# Fitting a nanobody to a DinB-like domain

The chemical problem at this site is to cover a greasy surface without stranding the polar groups around it. The target is a DinB-like domain-containing protein from unclassified Acidobacteriota, and the site combines phenylalanine-rich helices with neighboring strands and loops. Threonines, amides and a glutamate lie among the hydrophobic side chains.

Target sequence: MHATIRRDIAEAAEAMTAEDFAFKPTPEVRSFGQLVGHVINANFFFCSQAKGEAAPATTNFERVAEKAALIKGLTDALAYCDTVYDSTTDANFNQAVTLPGFPGMNPKTATTRGTVLMFNTTHNNEHYGNVVVYLRLKGKVPPSTARARALKRQ

Starting nanobody: DVQLVESGGGLVQPGGSLRLSCAYSGSLSRSFVMDWYRQAPGKERELVAGIFIAGGGGADSTNYADSVKGRFTISRDSAKNTVYLQMNSLKPEDTAVYYCNALIFLDGQFYSYWGQGTQVTVSS

The two are predicted to dock like this:
């Protein structure tokens, strides 16, 4: 669900030090900061498409290096998405959304608000899986693990 | 590219049942959506039911138009690369051409693919 995964991502980003934001497990993959930036960009993209408006930010956050700026960007993107998820109801879940760049179909390809938001949730879960590896390599306990341990003690 | 082949349409009496099949093949993304749309004469194409297929072991998610909720069920058999629409308690207003649609997200872009359609006619 969106609320759980957005919390896990936000907490993971906070847990990594400013120095850790430059960390790459191998030269071929994103740095942690680039991974956070990718998540920011994707959340702005998916949620703005679901809402049918231009994204509120035009910055390419994969080019942002500083932890403070990335944390602000992540906070802003997640808050923006929260408003879109929170305003999604059974009545508008199937609301038509037109997506750009679709080959072989009529010029406007209909999908639904709910579908685009589910792509966003799935994308966040996919990249949180990547985030977990970075955290463990830097000796951090992933937020999802910490929460699961706390629930077992209840 | 993605190819979609629908089957299972036909003529049925009110209250009857049909099962539509959509066989899919080609270059799908890890997560993708299979939707059923329908278009009755003189009307716009409308969503009937959808299934979001979450890759990586996530649970699938289904959604339905209000007009078919409780009567239609979307399901899949991933071993056969097929999505089904079980249509029960059919009404004359369900008469339409039913289209299968696949929506994928790949390399930062959405791609949408449509089948040829299959006719469903509910009439006494």
């Amino acid at each position: 669900m969106h609320a759980t995964i957005r919390r896990d991502i936000a907490e993971a980003a906070e847990a990594m030090t400013a120095e850790d934001f430059a960390f790459k497990p191998t030269p071929e993959v994103r740095s942690f900061g680039q991974l956070v930036g990718h998540v920011i960009n994707a959340n702005f993209f998916f949620c703005s498409q679901a809402k049918g408006e231009a994204a509120p930010a035009t910055t390419n956050f994969e080019r942002v290096a500083e932890k403070a700026a990335l944390i602000k960007g992540l906070t802003d993107a997640l808050a923006y998405c929260d408003t879109v998820y929170d305003s999604t109801t059974d009545a508008n879940f199937n609301q038509a959304v037109t997506l750009p760049g679709f080959p072989g179909m009529n010029p406007k390809t209909a999908t639904t608000r709910g579908t685009v938001l589910m792509f966003n949730t799935t994308h966040n879960n996919e990249h949180y899986g990547n985030v977990v590896v970075y955290l463990r390599l830097k000796g951090k306990v992933p937020p999802s693990t910490a929460r699961a341990r706390a629930l077992k003690r209840q | 590219d993605v190819q979609l082949v629908e089957s299972g349409g036909g003529l049925v009496q009110p209250g009857g049942s049909l099962r539509l099949s959509c066989a899919y093949s080609g270059s799908l993304s890890r997560s993708f959506v299979m939707d059923w749309y329908r278009q009755a004469p003189g009307k716009e194409r409308e969503l009937v039911a959808g299934i979001f297929i979450a890759g990586g072991g996530g649970a699938d998610s289904t959604n339905y138009a209000d007009s078919v909720k409780g009567r239609f069920t979307i399901s899949r058999d991933s071993a056969k690369n097929t999505v089904y629409l079980q249509m029960n308690s059919l009404k004359p207003e369900d008469t339409a051409v039913y289209y299968c649609n696949a929506l994928i997200f790949l390399d930062g872009q959405f791609y949408s693919y449509w089948g040829q359609g299959t006719q469903v006619t509910v009439s006494s």

Numbering runs sequentially along each chain, with no antibody scheme applied. Every structure and binding outcome here is an in silico prediction, not a measurement.

In the starting model, the binder's CDR3 lays Leu103, Phe105 and Phe110 across a patch that includes target Phe45, Phe46, Leu99 and Phe119. Val33 in CDR1 and Phe52 in CDR2 also meet target Phe119. The framework adds hydrogen bonds, from Asn63 and the Tyr64 backbone to target Asn94, and from Tyr37 to the backbone of target Ala110. This design is the first lead, and each mutant is built on the lead of the moment.

## 1. Leucine 103 to phenylalanine and serine 112 to glycine

Engineered into the current lead, these CDR3 mutations greatly loosen predicted binding. Leu103 sits against target Leu99, Thr111 and Phe119, and Ser112 against target Thr109, but the mutant cannot be placed with confidence. A phenyl ring may crowd the leucine's space, while glycine removes a side chain and frees the backbone. Either could be responsible.

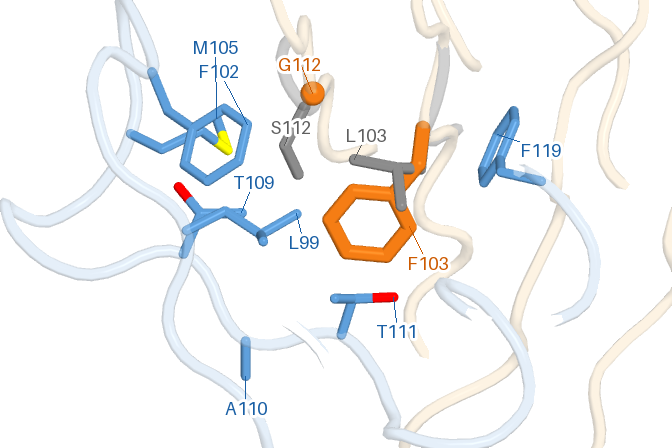
Leucine 103 to phenylalanine and serine 112 to glycine, laid onto the earlier design's pose near target Leu99, Thr109, Thr111 and Phe119, with old side chains gray, new ones orange and target residues blue. In every panel, a dashed line is a polar contact in that particular model; the description keeps to bonds found in a majority of the models.

## 2. Phenylalanine 52 to leucine

Changing phenylalanine 52 to leucine appears detrimental to predicted binding. The CDR2 ring covers Met118, Phe119 and Thr122 on a target helix, and with leucine the complex has no reliable geometry. Since both residues are hydrophobic, I infer that this surface needs the ring's breadth or aromatic character.

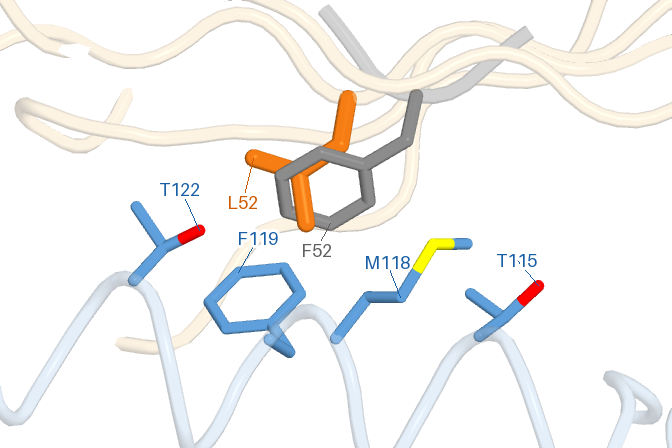
Phenylalanine 52 to leucine, with target Thr115, Met118, Phe119 and Thr122.

## 3. Leucine 103 to isoleucine and glutamine 109 to glycine

This double mutant is modelled as engaging the target less strongly than the current lead, and its orientation is uncertain. Isoleucine moves the branch next to the backbone, which could spoil the fit against target Leu99, Thr111 and Phe119. Binder Gln109 has no consistent contact to lose, but a glycine there might also unsettle CDR3.

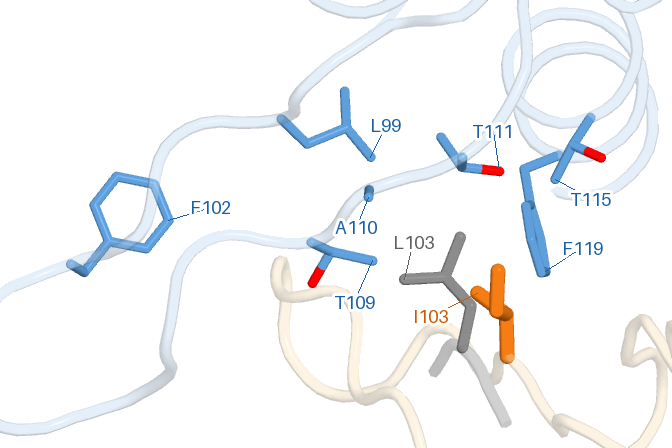
Leucine 103 to isoleucine, with target Leu99, Thr111, Thr115 and Phe119.

## 4. Leucine 103 to methionine

With leucine 103 changed to methionine, the binder may well bind less avidly, according to the prediction. No dependable arrangement replaces the leucine's packing on target Leu99, Thr111 and Phe119. This mutation isolates the position, and suggests that a compact, forked side chain fits better than a flexible, unbranched one of similar volume.

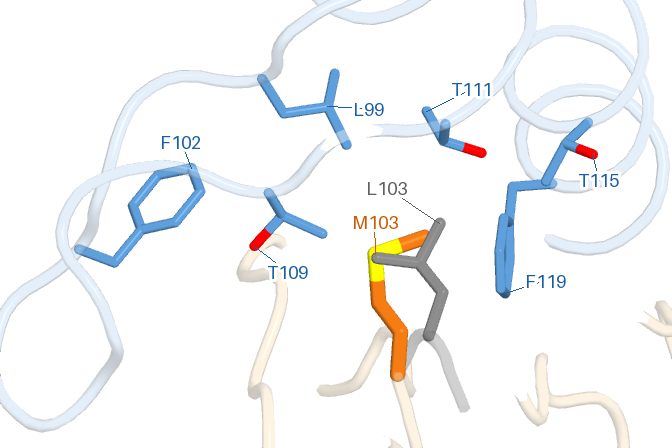
Leucine 103 to methionine, with target Leu99, Phe102, Thr111 and Phe119.

## 5. Phenylalanine 32 to leucine and phenylalanine 110 to isoleucine

This variant is expected to bind less avidly than the current lead, and the model does not settle on a complex. Phe32 in CDR1 only grazes target Phe119, whereas Phe110 in CDR3 nestles among target Phe45, Phe46, Leu99 and Phe119. Losing the ring at 110 is the more obvious suspect, although Phe32 could be supporting its own loop.

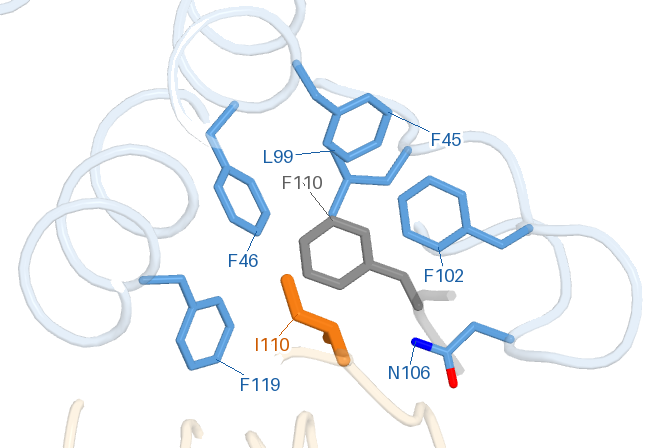
Phenylalanine 110 to isoleucine, with target Phe45, Phe46, Leu99 and Phe119.

## 6. Phenylalanine 52 to isoleucine and serine 112 to glycine

Introduced together, these mutations sharply weaken computed binding and leave the pose unresolved. Isoleucine, like leucine, offers no flat face to target Met118, Phe119 and Thr122, and glycine gives up the serine's contact with target Thr109. Both mutants carrying Gly112 fare very poorly, but neither tests it alone.

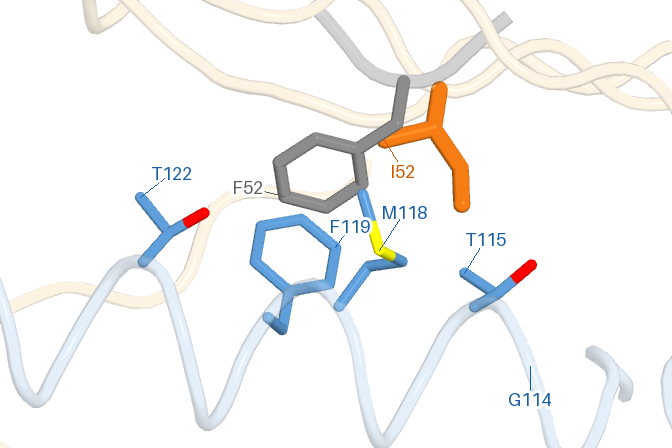
Phenylalanine 52 to isoleucine, with target Thr115, Met118, Phe119 and Thr122.

## 7. Phenylalanine 110 to proline and tyrosine 113 to glutamine

This pair of CDR3 mutations appears harmful to modelled binding, with no trustworthy docking. Proline would hardly fill the space among target Phe45, Phe46, Leu99 and Phe119, and it restricts the backbone too. Binder Tyr113 makes no persistent target contact, though its replacement may contribute indirectly.

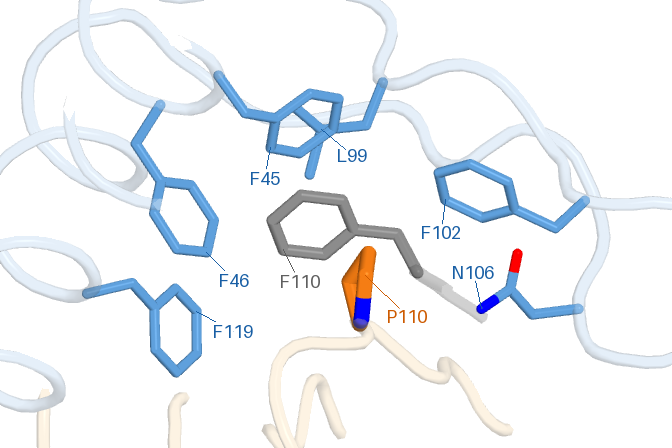
Phenylalanine 110 to proline, with target Phe45, Phe46, Leu99 and Phe119.

## 8. Serine 31 to histidine and serine 112 to leucine

The variant with both serines replaced is predicted to engage the target far less strongly than the current lead. Ser31 in CDR1 brushes target Phe119 and Thr122, and Ser112 rests on target Thr109; the new contacts cannot be read with any certainty. Both replacements add bulk, and the result does not say which is poorly accommodated.

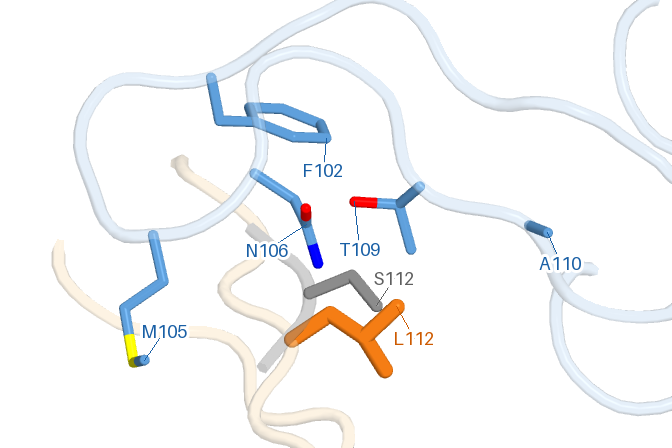
Serine 112 to leucine, with target Met105, Asn106, Thr109 and Ala110.

## 9. Phenylalanine 52 to leucine and tyrosine 111 to glycine

With these two mutations, the modelled binder may well bind far less avidly, and it finds no convincing position. Leu52 again removes the ring from target Met118, Phe119 and Thr122, but the loss exceeds that of Leu52 alone. Binder Tyr111 only skims target Phe102, so the extra cost of glycine may come from a floppier CDR3.

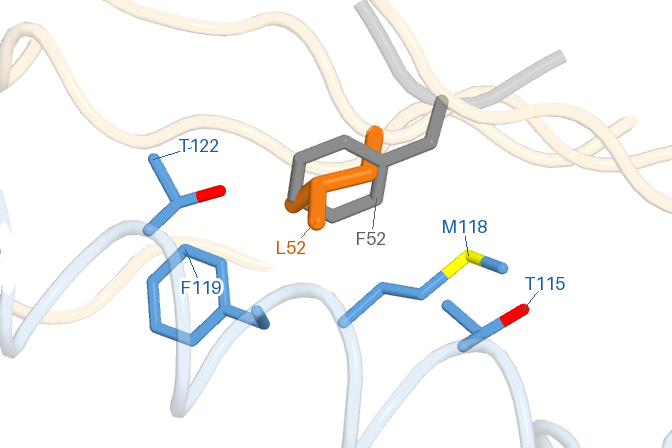
Phenylalanine 52 to leucine, with target Thr115, Met118, Phe119 and Thr122.

## 10. Serine 112 to methionine

The serine 112 to methionine variant is expected to bind much less avidly than the current lead. The small contact with target Thr109 gives way to an ill-defined complex, and here a single mutation is enough. Methionine, leucine and glycine at 112 all occur in severely weakened mutants. My reading is that this spot beside the target strand suits a small side chain, perhaps specifically a hydroxyl.

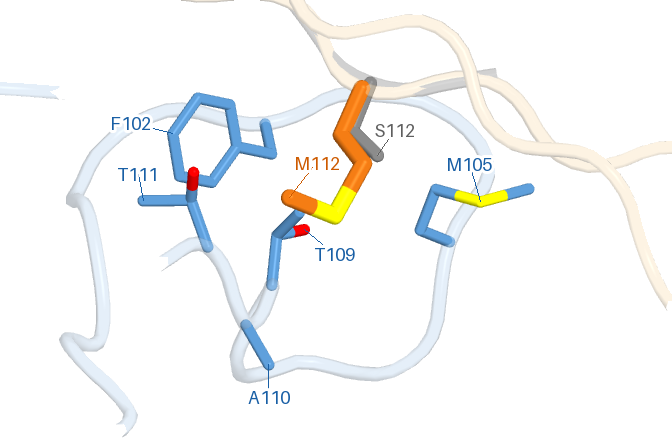
Serine 112 to methionine, laid onto the earlier design's pose near target Met105, Thr109, Ala110 and Thr111.

## 11. Tyrosine 111 to histidine

Built into the current lead, tyrosine 111 to histidine preserves predicted binding. A glancing contact with target Phe102 becomes an equally light one with target Met105. This peripheral position seems to tolerate another ring, even if glycine is costly alongside Leu52. With nothing gained, the mutation is not kept.

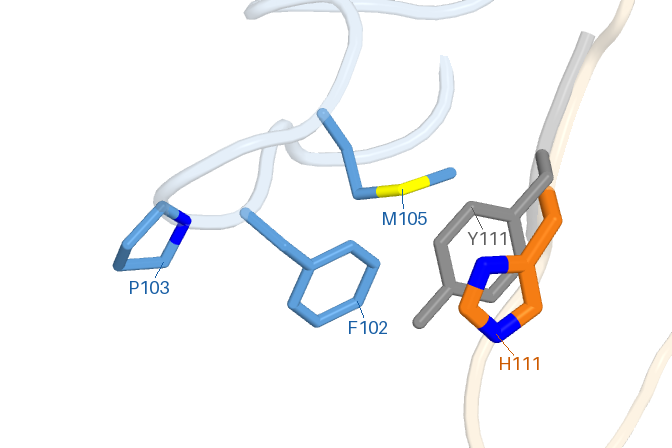
Tyrosine 111 to histidine, with target Phe102, Pro103 and Met105.

## 12. Tyrosine 113 to arginine

Changing tyrosine 113 to arginine appears unfavorable for computed binding, and the binder's placement becomes doubtful. The tyrosine has no stable target contact, so the contacts do not explain the loss. It may help organize the base of CDR3.

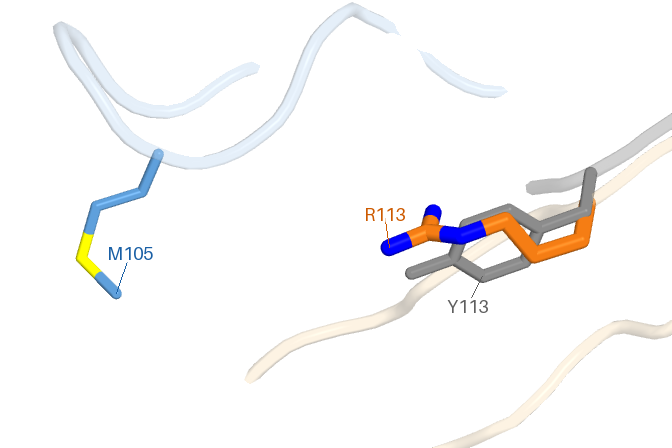
Tyrosine 113 to arginine, with target Met105.

## 13. Leucine 103 to isoleucine and tyrosine 113 to asparagine

This variant engages the target less strongly than the current lead in the prediction, again without a well-defined pose. It changes the branching against target Leu99, Thr111 and Phe119 and removes the ring at binder position 113. Each position has proved sensitive on its own, so both may contribute. The starting design is still the lead.

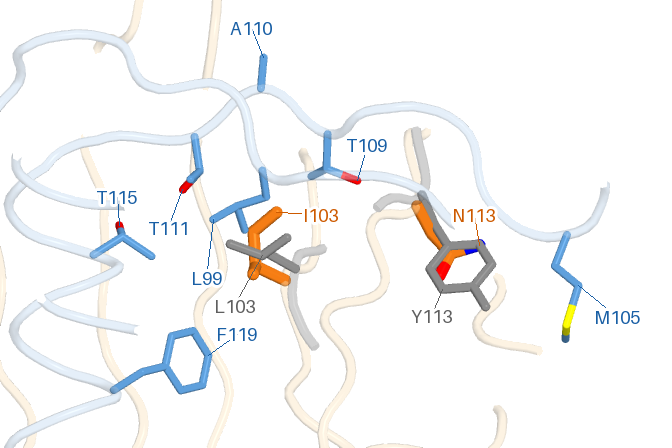
Leucine 103 to isoleucine and tyrosine 113 to asparagine, with target Leu99, Met105, Thr111 and Phe119.

## 14. Glycine 58 to arginine and phenylalanine 110 to tryptophan

With these mutations, the modelled binder may well bind more avidly. Trp110 retains the packing on target Phe45, Phe46, Leu99 and Phe119 and adds a hydrogen bond to target Gln49. An indole suits such a boundary, offering a broad aromatic face with an NH on its edge. In CDR2, Arg58 just reaches target Asn125, where glycine made no lasting contact. The tryptophan is the more persuasive explanation, but the two are not separated. Both go into the new lead.

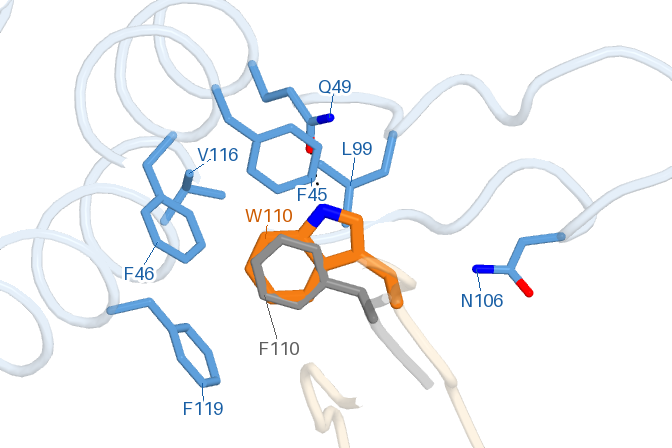
Phenylalanine 110 to tryptophan, with target Phe45, Phe46, Gln49, Leu99 and Phe119.

## 15. Isoleucine 104 to glutamine

The isoleucine 104 to glutamine variant is expected to bind far more avidly than the current lead. The CDR3 isoleucine has no regular target contact, and glutamine only grazes target Phe119, too little to explain so large a gain. Lying between binder Leu103 and Phe105, a polar residue without beta branching may help the loop present those neighbors. Gln104 is carried forward.

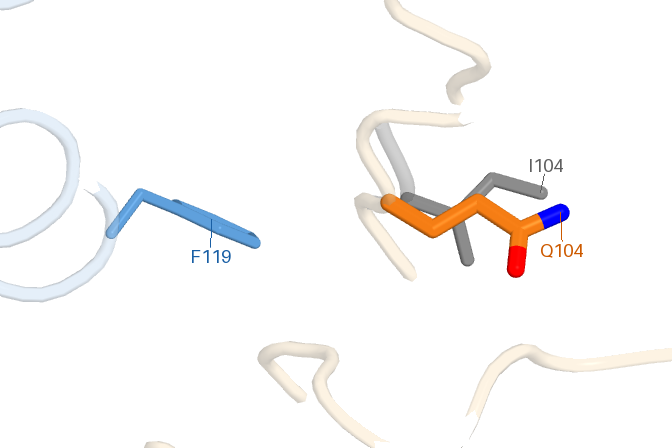
Isoleucine 104 to glutamine, with target Phe119.

## 16. Serine 31 to tyrosine and methionine 34 to isoleucine

Engineered into the current lead, these CDR1 mutations tighten predicted binding. Where serine only brushed target Phe119 and Thr122, Tyr31 lies against both and hydrogen bonds to target Glu126. Its ring covers nonpolar surface while its hydroxyl can satisfy the carboxylate. It also shows that there is room for bulk at 31, pointing toward Leu112 as the likelier problem in mutant 8. Position 34 stays out of contact, though an internal effect of isoleucine cannot be excluded. Both mutations are kept.

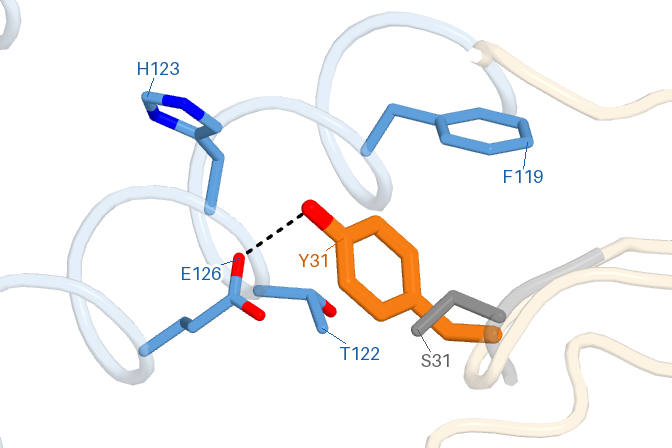
Serine 31 to tyrosine, with target Phe119, Thr122, His123 and Glu126.

## What this target wants from a binder

The best design carries Tyr31, Ile34, Arg58, Gln104 and Trp110. Its predicted binding is far stronger than that of the start, and its interface is modelled with confidence.

Final nanobody: DVQLVESGGGLVQPGGSLRLSCAYSGSLSRYFVIDWYRQAPGKERELVAGIFIAGGGRADSTNYADSVKGRFTISRDSAKNTVYLQMNSLKPEDTAVYYCNALQFLDGQWYSYWGQGTQVTVSS

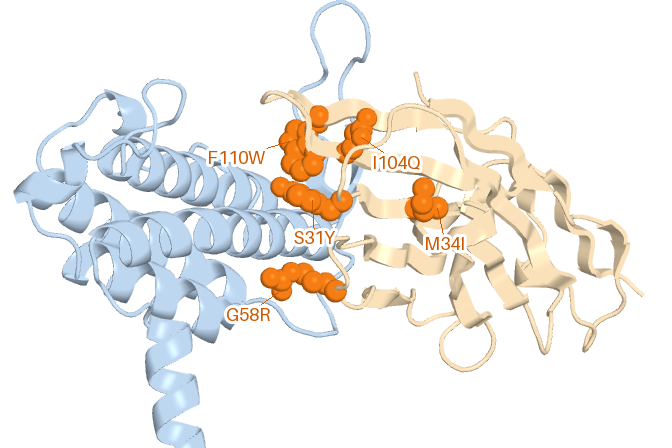
The whole final complex, with the target pale blue, the binder pale orange and side chains that differ from the start as orange spheres.

The predictions favor a closely fitted hydrophobic cover centered on target Phe119, supplied by binder Tyr31, Val33, Phe52, Leu103, Phe105 and Trp110. They prefer an aromatic ring at 52, leucine's particular shape at 103, and a large aromatic at 110 facing target Phe45 and Phe46. At the rim, the preferred designs use rings that also donate hydrogen bonds, Trp110 to target Gln49 and Tyr31 to target Glu126, although each arrives with a second mutation.

Around this core, binder Arg58 packs against target Asn125, and Gln109 and Tyr111 against target Phe102. The framework's Leu47, Asn63 and Tyr64 hold the target loop at Phe93 and Asn94; like Val33 and Phe105, they remain untested by mutation.

Within CDR3, the predictions favor glutamine at 104, serine at 112 and tyrosine at 113, despite their modest or absent contacts. They argue against trading interface rings for aliphatic side chains, reshaping Leu103 or enlarging Ser112, and, less directly, against putting glycine or proline into this loop.